The target is a bacterial reverse transcriptase-like protein, possibly a single domain of it, and the binder is a nanobody.

Target sequence: MPRNFLLYADGGSRGNPGEAAFGAVISESGKLVAELSERIGVATNNVAEYSGLIAGLRAIHQLDPEAQVLARMDSKLIVEQMSGNWKIKNHMQIP

Starting nanobody: EVQLVESGGGVVQPGGSLRLSCVASRIISNLDYMAWYRQTPGNQRDWLATIDIDAPNAYADSVKGRFTVSRDNAKNTVYLQMNSLRPEDTALYYCRDLLGGYWGQGTLVTVSS

Here is the predicted structure of the unmutated complex.
């Protein structure tokens, strides 16, 4: 039976570009499962935001490769279902 | 599975130059968001340089003016040109795909006389 996770992911920089970091919080049924955070050096907001999302999704995939994930990034709602082997791709829209 | 492979490290005298390479596997779709870090024993990895196509290349103060990051998309390779090397530049050097979060295994640079 597939597990269901809630992923809150965020990232940003001080300036754009600037000192950048991301964070992610993963919960299951209202319980905290994992917290991730990482400074990445100088980068843009876009890279930091998507890096947080991808880090969170990778961590969930390690817990359950068939998990269903409800992901939130600031005001965006993203629904992901992980099934089988999937590859992380660059999800940033060019321009 | 190995997604990034650094090379070009070695022993060099102070004031010398080295060019590091980071070859990306086909899983990494582009080299638009790449960075270099270095690590000495017992310390965290220090950020050095970033390629982010939405901004000019960025450098840590400790290497600005001496190191240059670049890429060659045809070879799926990112470079770090290191000039005016100093003994304190001795470290294990890593490249990273920022978007996918992949790290290489590192290449060792030793600067000594």
């Amino acid at each position: 039976m597939p597990r269901n996770f809630l992923l809150y992911a965020d990232g940003g920089s001080r300036g754009n570009p600037g000192e950048a970091a991301f964070g992610a919080v993963i919960s299951e049924s209202g319980k905290l499962v994992a917290e991730l955070s990482e400074r990445i050096g100088v980068a843009t907001n876009n890279v930091a935001e998507y890096s947080g999302l991808i880090a969170g999704l990778r961590a969930i995939h390690q817990l359950d490769p068939e998990a269903q994930v409800l992901a939130r990034m600031d005001s965006k709602l993203i629904v992901e279902q992980m099934s089988g082997n999937w590859k992380i791709k660059n999800h940033m829209q060019i321009p | 599975e190995v997604q990034l492979v650094e090379s070009g490290g070695g022993v060099v005298q102070p004031g010398g130059s080295l060019r590091l390479s980071c070859v990306a596997s086909r899983i990494i779709s582009n080299l638009d968001y790449m960075a270099w870090y270095r690590q000495t024993p017992g310390n965290q990895r220090d950020w050095l340089a970033t390629i982010d196509i939405d901004a000019p290349n960025a450098y840590a103060d400790s290497v600005k003016g001496r190191f240059t990051v670049s890429r060659d998309n045809a070879k799926n390779t990112v470079y770090l040109q290191m000039n005016s090397l100093r003994p304190e530049d001795t470290a294990l050097y890593y490249c990273r795909d920022l978007l996918g979060g992949y790290w290489g295994q590192g290449t060792l640079v030793t600067v000594s006389s």

The site spans a strand region (target E38 to A43), a helical face (target V47 to R58) and nearby loops. Numbering runs sequentially along each chain, with no antibody scheme, and every substitution is in the binder. All structures and outcomes here come from computer prediction, not from experiments.

## Design 1: positions 30 and 54

Problem: What do N30->S and D54->N do to the starting nanobody?

Solution: The modelled interaction gets weaker. Binder N30 in CDR1 has no lasting contact, and D54 in CDR2 only grazes target T44 and N46. The variant cannot be placed reliably, which such faint contacts do little to explain. The start remains the running best.

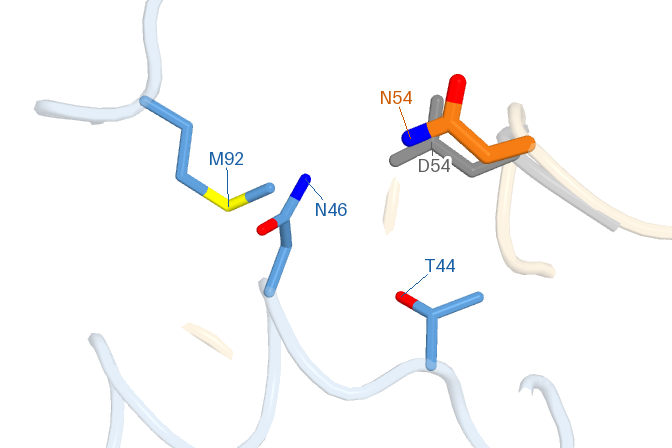
D54->N overlaid on the earlier pose near target T44, N46 and M92, with the old side chain gray, the new one orange and target residues blue. The close-ups each come from a single predicted structure, whose polar contacts are dashed; a bond that most other predictions lack is treated as absent in the text.

## Design 2: positions 100 and 102

Problem: How do G100->M and Y102->I in CDR3 fare?

Solution: The pair is predicted to be helpful and becomes the running best. Binder G100's backbone hydrogen bond to target R58 gives way to methionine resting against target I54, while I102 lies against R58 as the tyrosine did. Binder L98 loses its packing with target V47 and its backbone bond to S51. Added hydrophobic contact may outweigh those losses, though neither substitution is tested alone.

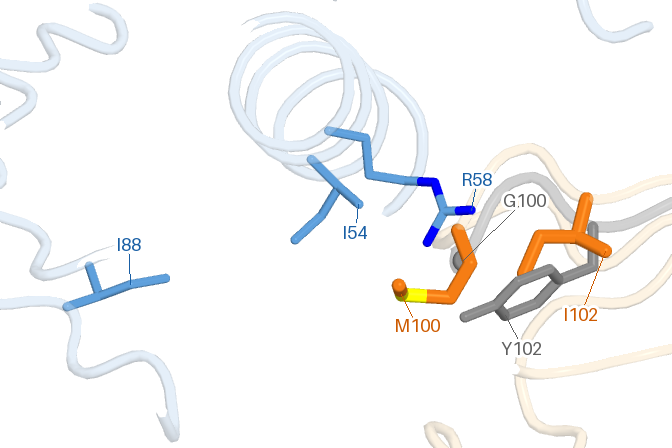
G100->M and Y102->I with target I54, R58 and I88.

## Design 3: positions 33 and 99

Problem: What happens with Y33->Q and L99->Y?

Solution: The modelled interaction gets much weaker. In the running best, Y33 in CDR1 covers target V47, and L99 in CDR3 nestles against target Y50 and I54. No dependable pose emerges for the variant. Both substitutions alter hydrophobic contacts, so either could be responsible.

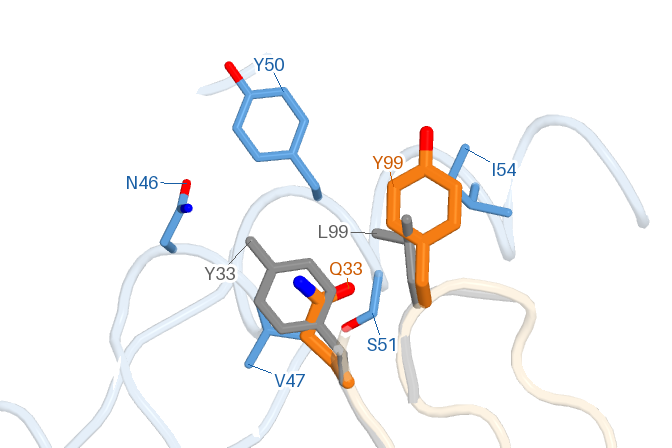
Y33->Q and L99->Y overlaid on the earlier pose, with target N46, V47, Y50, S51 and I54.

## Design 4: position 99

Problem: What does L99->Y do by itself?

Solution: It is predicted to be harmful, though less so than the previous pair. Leucine's fit against target Y50 and I54 is replaced by an uncertain pose. A longer, rigid ring with a hydroxyl probably suits this patch less well than a compact aliphatic side chain.

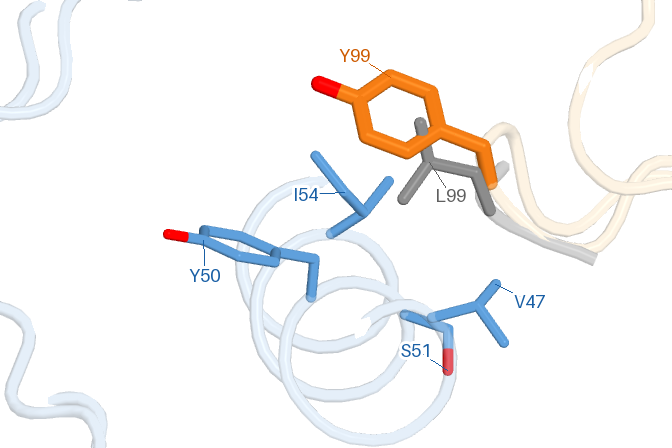
L99->Y overlaid on the earlier pose, with target V47, Y50, S51 and I54.

## Design 5: positions 55 and 100

Problem: How does the running best respond to A55->E and M100->T?

Solution: The predicted interaction weakens sharply. Binder A55 in CDR2 touches target P17, and M100 touches target I54, but the variant finds no convincing placement. Putting a charge beside proline and shortening the methionine could each spoil a nonpolar contact.

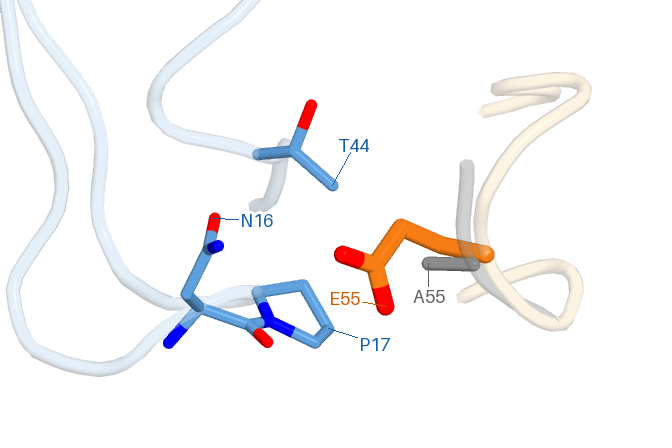
A55->E overlaid on the earlier pose, with target N16, P17 and T44.

## Design 6: position 52

Problem: What follows from D52->R in CDR2?

Solution: This is predicted to be very harmful. The aspartate sits against target T44 and hydrogen bonds to both its backbone and its side chain. With arginine, the pose becomes unreliable. A long, positive side chain presumably cannot reproduce that close polar fit.

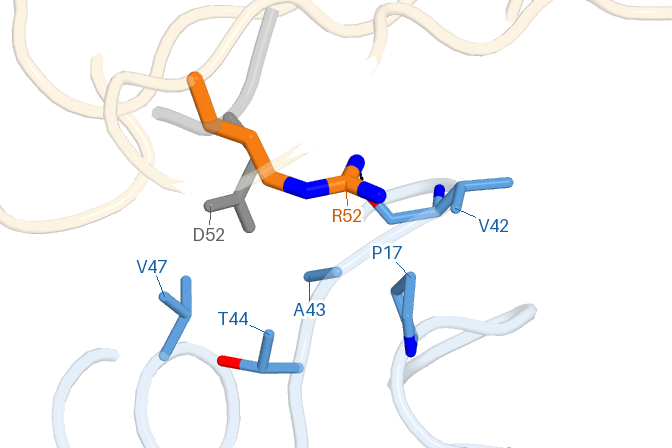
D52->R with target P17, V42, A43, T44 and V47.

## Design 7: positions 98 and 102

Problem: What is the effect of L98->V with I102->E?

Solution: The modelled interaction becomes far weaker. Binder L98 only brushes target I40, V47 and S51, while I102 leans on target R58. Glutamate might seem a natural partner for arginine, yet the variant has no trustworthy pose. This design cannot separate the two effects.

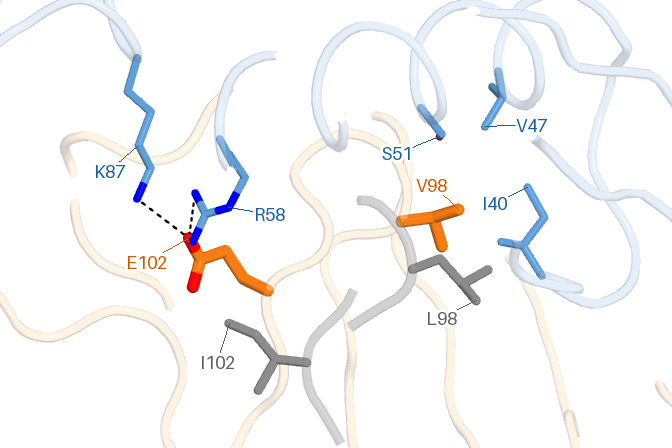
L98->V and I102->E with target I40, V47, S51, R58 and K87.

## Design 8: positions 54 and 98

Problem: Where do D54->V and L98->R lead?

Solution: The prediction is a much weaker interaction, with no settled pose. In the running best, binder D54 touches target T44 and hydrogen bonds to N46, a bond valine's side chain cannot make. Arginine meanwhile brings charge to where L98 skims target I40, V47 and S51. Either could be costly.

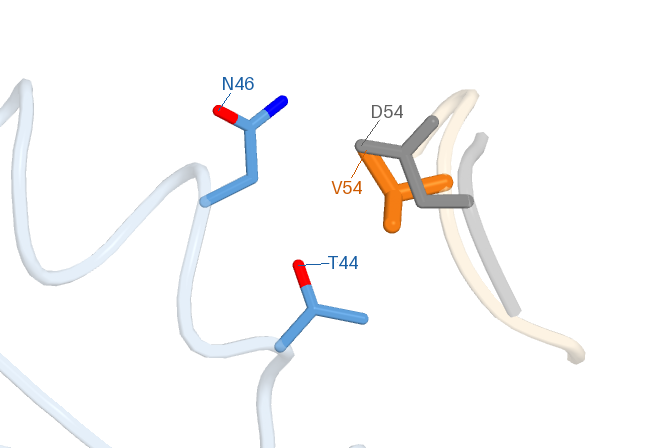
D54->V overlaid on the earlier pose, with target T44 and N46.

## Design 9: positions 54 and 99

Problem: What about two tyrosines, D54->Y and L99->Y?

Solution: Together they are predicted to do great harm. Binder D54's contacts with target T44 and N46, and L99's with Y50 and I54, give way to a doubtful pose. The drop exceeds that of L99->Y alone, suggesting that a bulky ring at binder position 54 adds to the damage.

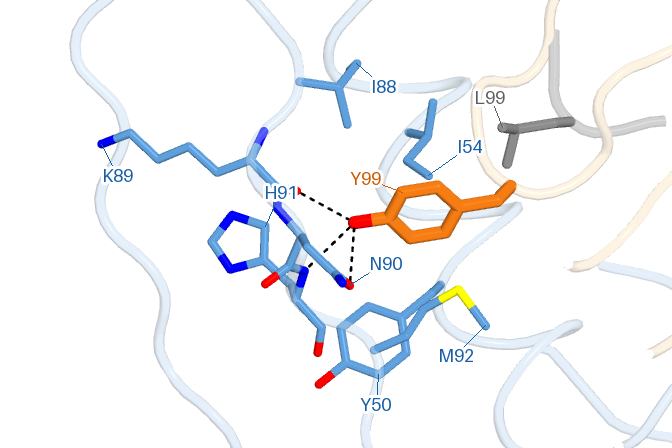
L99->Y with target Y50, I54 and the I88 to M92 stretch.

## Design 10: positions 52 and 102

Problem: How do D52->G and I102->L perform?

Solution: The modelled interaction is greatly weakened, and the binder's placement is unclear. Glycine removes the side chain that bonds to target T44 and loosens the backbone, while leucine reshapes the contact with target R58. The first looks more drastic, but it is not isolated.

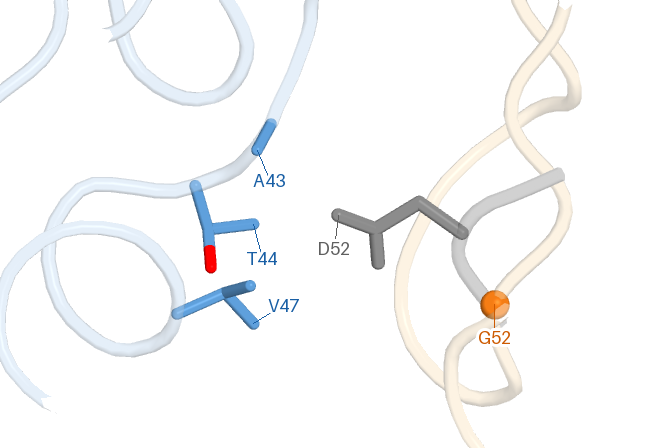
D52->G with target A43, T44 and V47.

## Design 11: position 33

Problem: What does Y33->H in CDR1 change?

Solution: The modelled interaction gets stronger, making this the running best. Histidine covers target V47 as tyrosine did, so a smaller ring appears to suffice. Binder D52 loses its packing and both hydrogen bonds with target T44, so those bonds are evidently dispensable here. The contacts do not explain the gain.

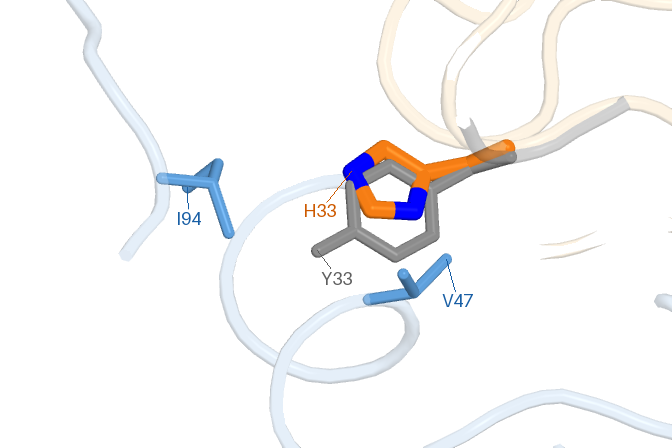
Y33->H with target V47 and I94, the old binder overlaid on the new pose.

## Design 12: positions 99 and 102

Problem: What comes of L99->R and I102->F?

Solution: A large loss in predicted interaction strength follows. Binder L99 now reaches target Y50, I54 and I94, but arginine keeps only Y50. Position 102 trades a faint touch on target R58 for packing against I88. Binder L98 regains its backbone bond to target S51, while M100 leaves target I54. Thinner hydrophobic coverage is a plausible cause.

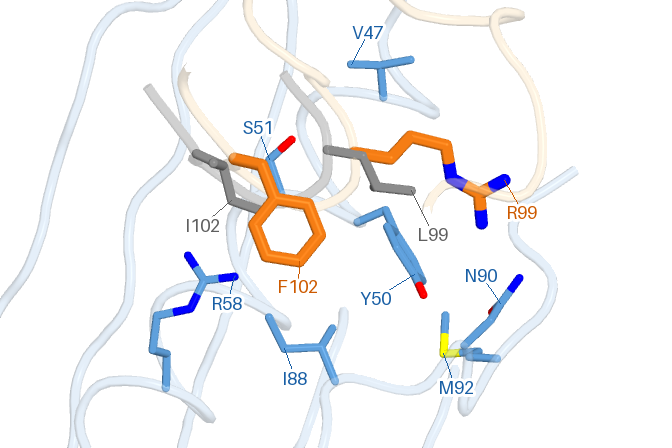
L99->R and I102->F with target V47, Y50, S51, R58, I88, N90 and M92.

## Design 13: positions 28 and 50

Problem: What do I28->T in CDR1 and T50->N in CDR2 bring?

Solution: They are predicted to be harmless but no real help, so the running best stands. Position 28 moves from grazing target K89 to resting on K87, and asparagine keeps threonine's hydrogen bond to the backbone of target V42.

The pose shifts, and the exchanges seem to balance. Binder A58 replaces A55 against target P17, and R96 replaces Y37 in bonding to the target I40 backbone. Binder L98 gains a backbone bond to target S51, while binder W47 leaves target G41.

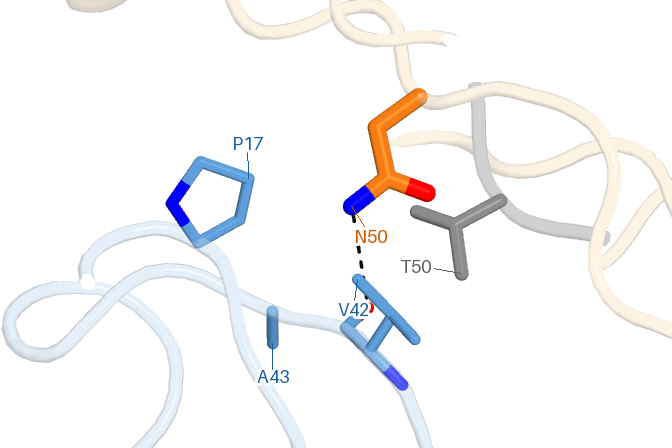
T50->N with target P17, V42 and A43.

## Design 14: positions 52 and 98

Problem: How do the conservative substitutions D52->N and L98->I turn out?

Solution: The modelled interaction weakens severely, leaving no credible pose. Binder D52 by now only skims target T44 and V47, while L98 is back against V47. Lost charge or altered branching may matter, but the contacts do not account for so large a drop.

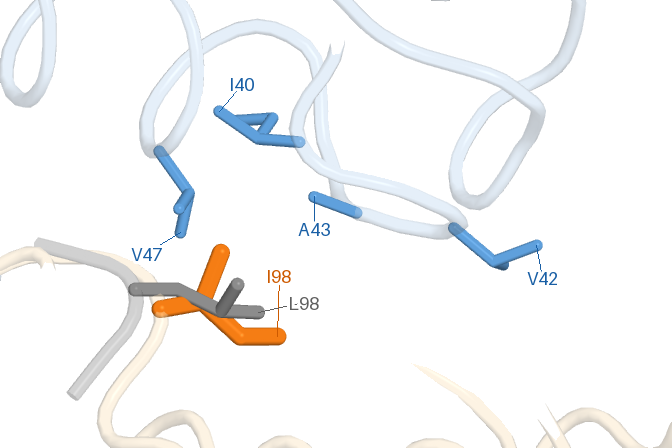
L98->I with target I40, V42, A43 and V47.

## Design 15: position 27

Problem: What happens with I27->E in CDR1?

Solution: The modelled interaction is essentially unchanged, and the substitution is not kept. Both side chains make only glancing contact with target K89. No salt bridge appears, probably because this position is too peripheral to hold the charges together.

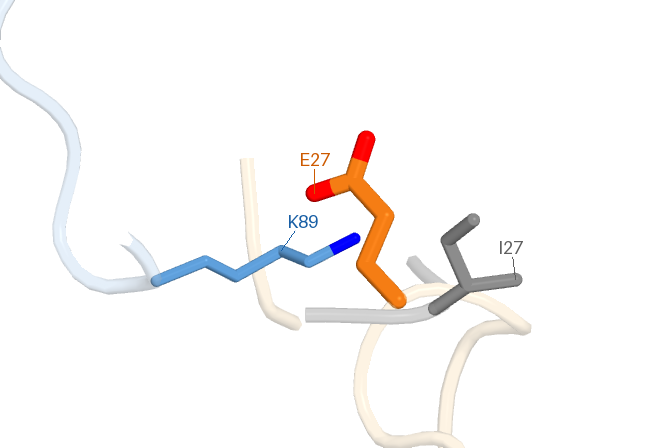
I27->E with target K89.

## Design 16: positions 55 and 98

Problem: What is the result of A55->I with L98->V?

Solution: The predicted interaction strengthens, and the pair joins the running best. Isoleucine keeps alanine's contact with target P17, offering more nonpolar surface. Valine meets both target I40 and V47, where leucine packed only against V47, although binder M100 loses target I54.

Neither substitution can claim the credit alone. L98->V also appeared in design 7, so that loss may reflect I102->E or the different background.

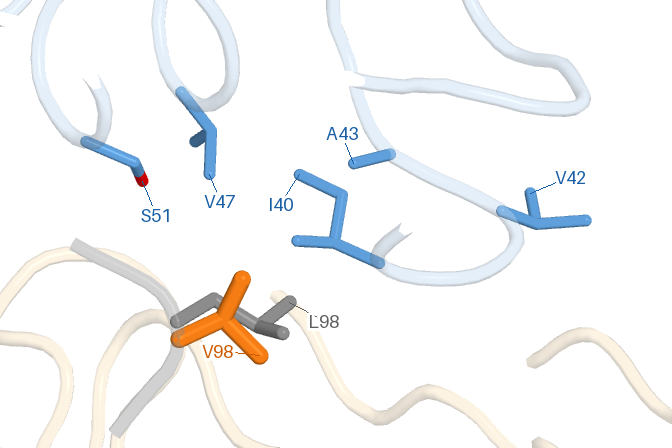
L98->V with target I40, V42, A43, V47 and S51.

## Design 17: position 96

Problem: How does R96->S in CDR3 affect the interface?

Solution: It is predicted to be strongly harmful. Arginine forms a salt bridge with target E38, whereas serine makes no lasting contact, and the pose shifts. Binder Y37 moves its backbone-directed hydrogen bond from target I40 to V42, binder T50 loses its bond to V42, and binder W47 leaves G41.

Binder D52 picks up target T44 and binder D54 bonds to N46, without making up the loss. The salt bridge seems to hold the nanobody in register along the strand.

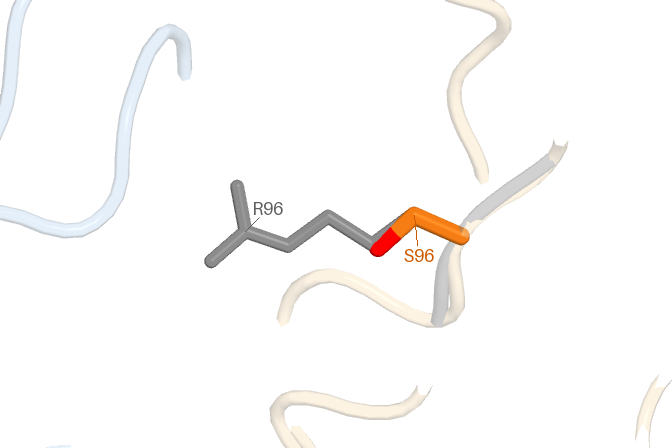
R96->S with the old binder overlaid on the new pose and no target residue near enough to draw.

## Design 18: positions 30 and 58

Problem: What do N30->D in CDR1 and A58->P in CDR2 do?

Solution: The modelled interaction ends up much weaker. Binder N30 grazes target N90 and binder A58 rests on target V42, but neither replacement holds a contact. Binder V98 also loses target V47, and L99 loses I94. Proline may distort the backbone, though the new charge could contribute too.

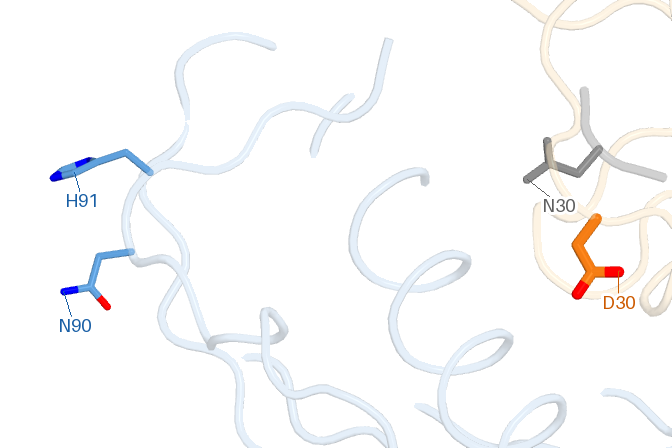
N30->D with target N90 and H91.

## Design 19: position 33

Problem: What is the effect of H33->I?

Solution: The prediction is a far weaker interaction. Histidine lies against target V47, while the isoleucine variant cannot be positioned with confidence. Since tyrosine also makes this contact, a flat ring probably matters more than hydrophobicity alone.

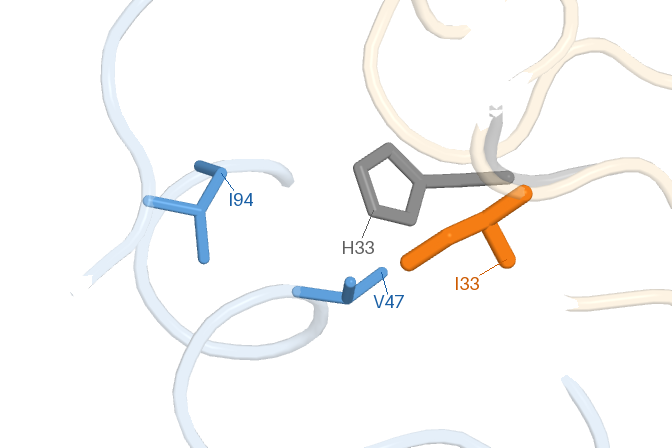
H33->I overlaid on the earlier pose, with target V47 and I94.

## What the target favors

The overall best is design 16, carrying Y33->H, A55->I, L98->V, G100->M and Y102->I. Its modelled interaction is far stronger than the start's, and its interface is predicted with confidence.

Final nanobody: EVQLVESGGGVVQPGGSLRLSCVASRIISNLDHMAWYRQTPGNQRDWLATIDIDIPNAYADSVKGRFTVSRDNAKNTVYLQMNSLRPEDTALYYCRDVLMGIWGQGTLVTVSS

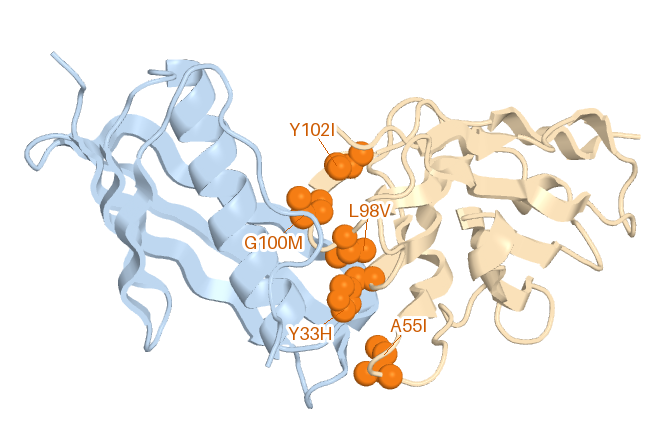
The whole final complex, with the target pale blue, the binder pale orange and side chains that differ from the start as orange spheres.

Along the target's strand, the predictions favor arginine at binder position 96, paired with target E38. Framework Y37 bonds to the target I40 backbone, and framework W47 covers target G41 and V42. A small polar residue at binder position 50, threonine or asparagine, bonds to the V42 backbone, while binder A58 rests on the same valine.

Elsewhere they favor closely fitted, mostly nonpolar contacts: binder H33's ring on target V47, I55 on target P17, V98 on target I40 and V47, and L99 among target Y50, I54 and I94. Binder M100 ends up against target I88, with its backbone bonded to target R58.

Single substitutions that the predictions argue against are serine at binder position 96, tyrosine at 99, isoleucine at 33 and arginine at 52. Every design replacing binder D52 or D54 fares worse, although neither is a main contact in the final model. New charges at binder positions 55, 98, 99 and 102, and proline at 58, also look unfavorable, but that evidence comes only from paired substitutions.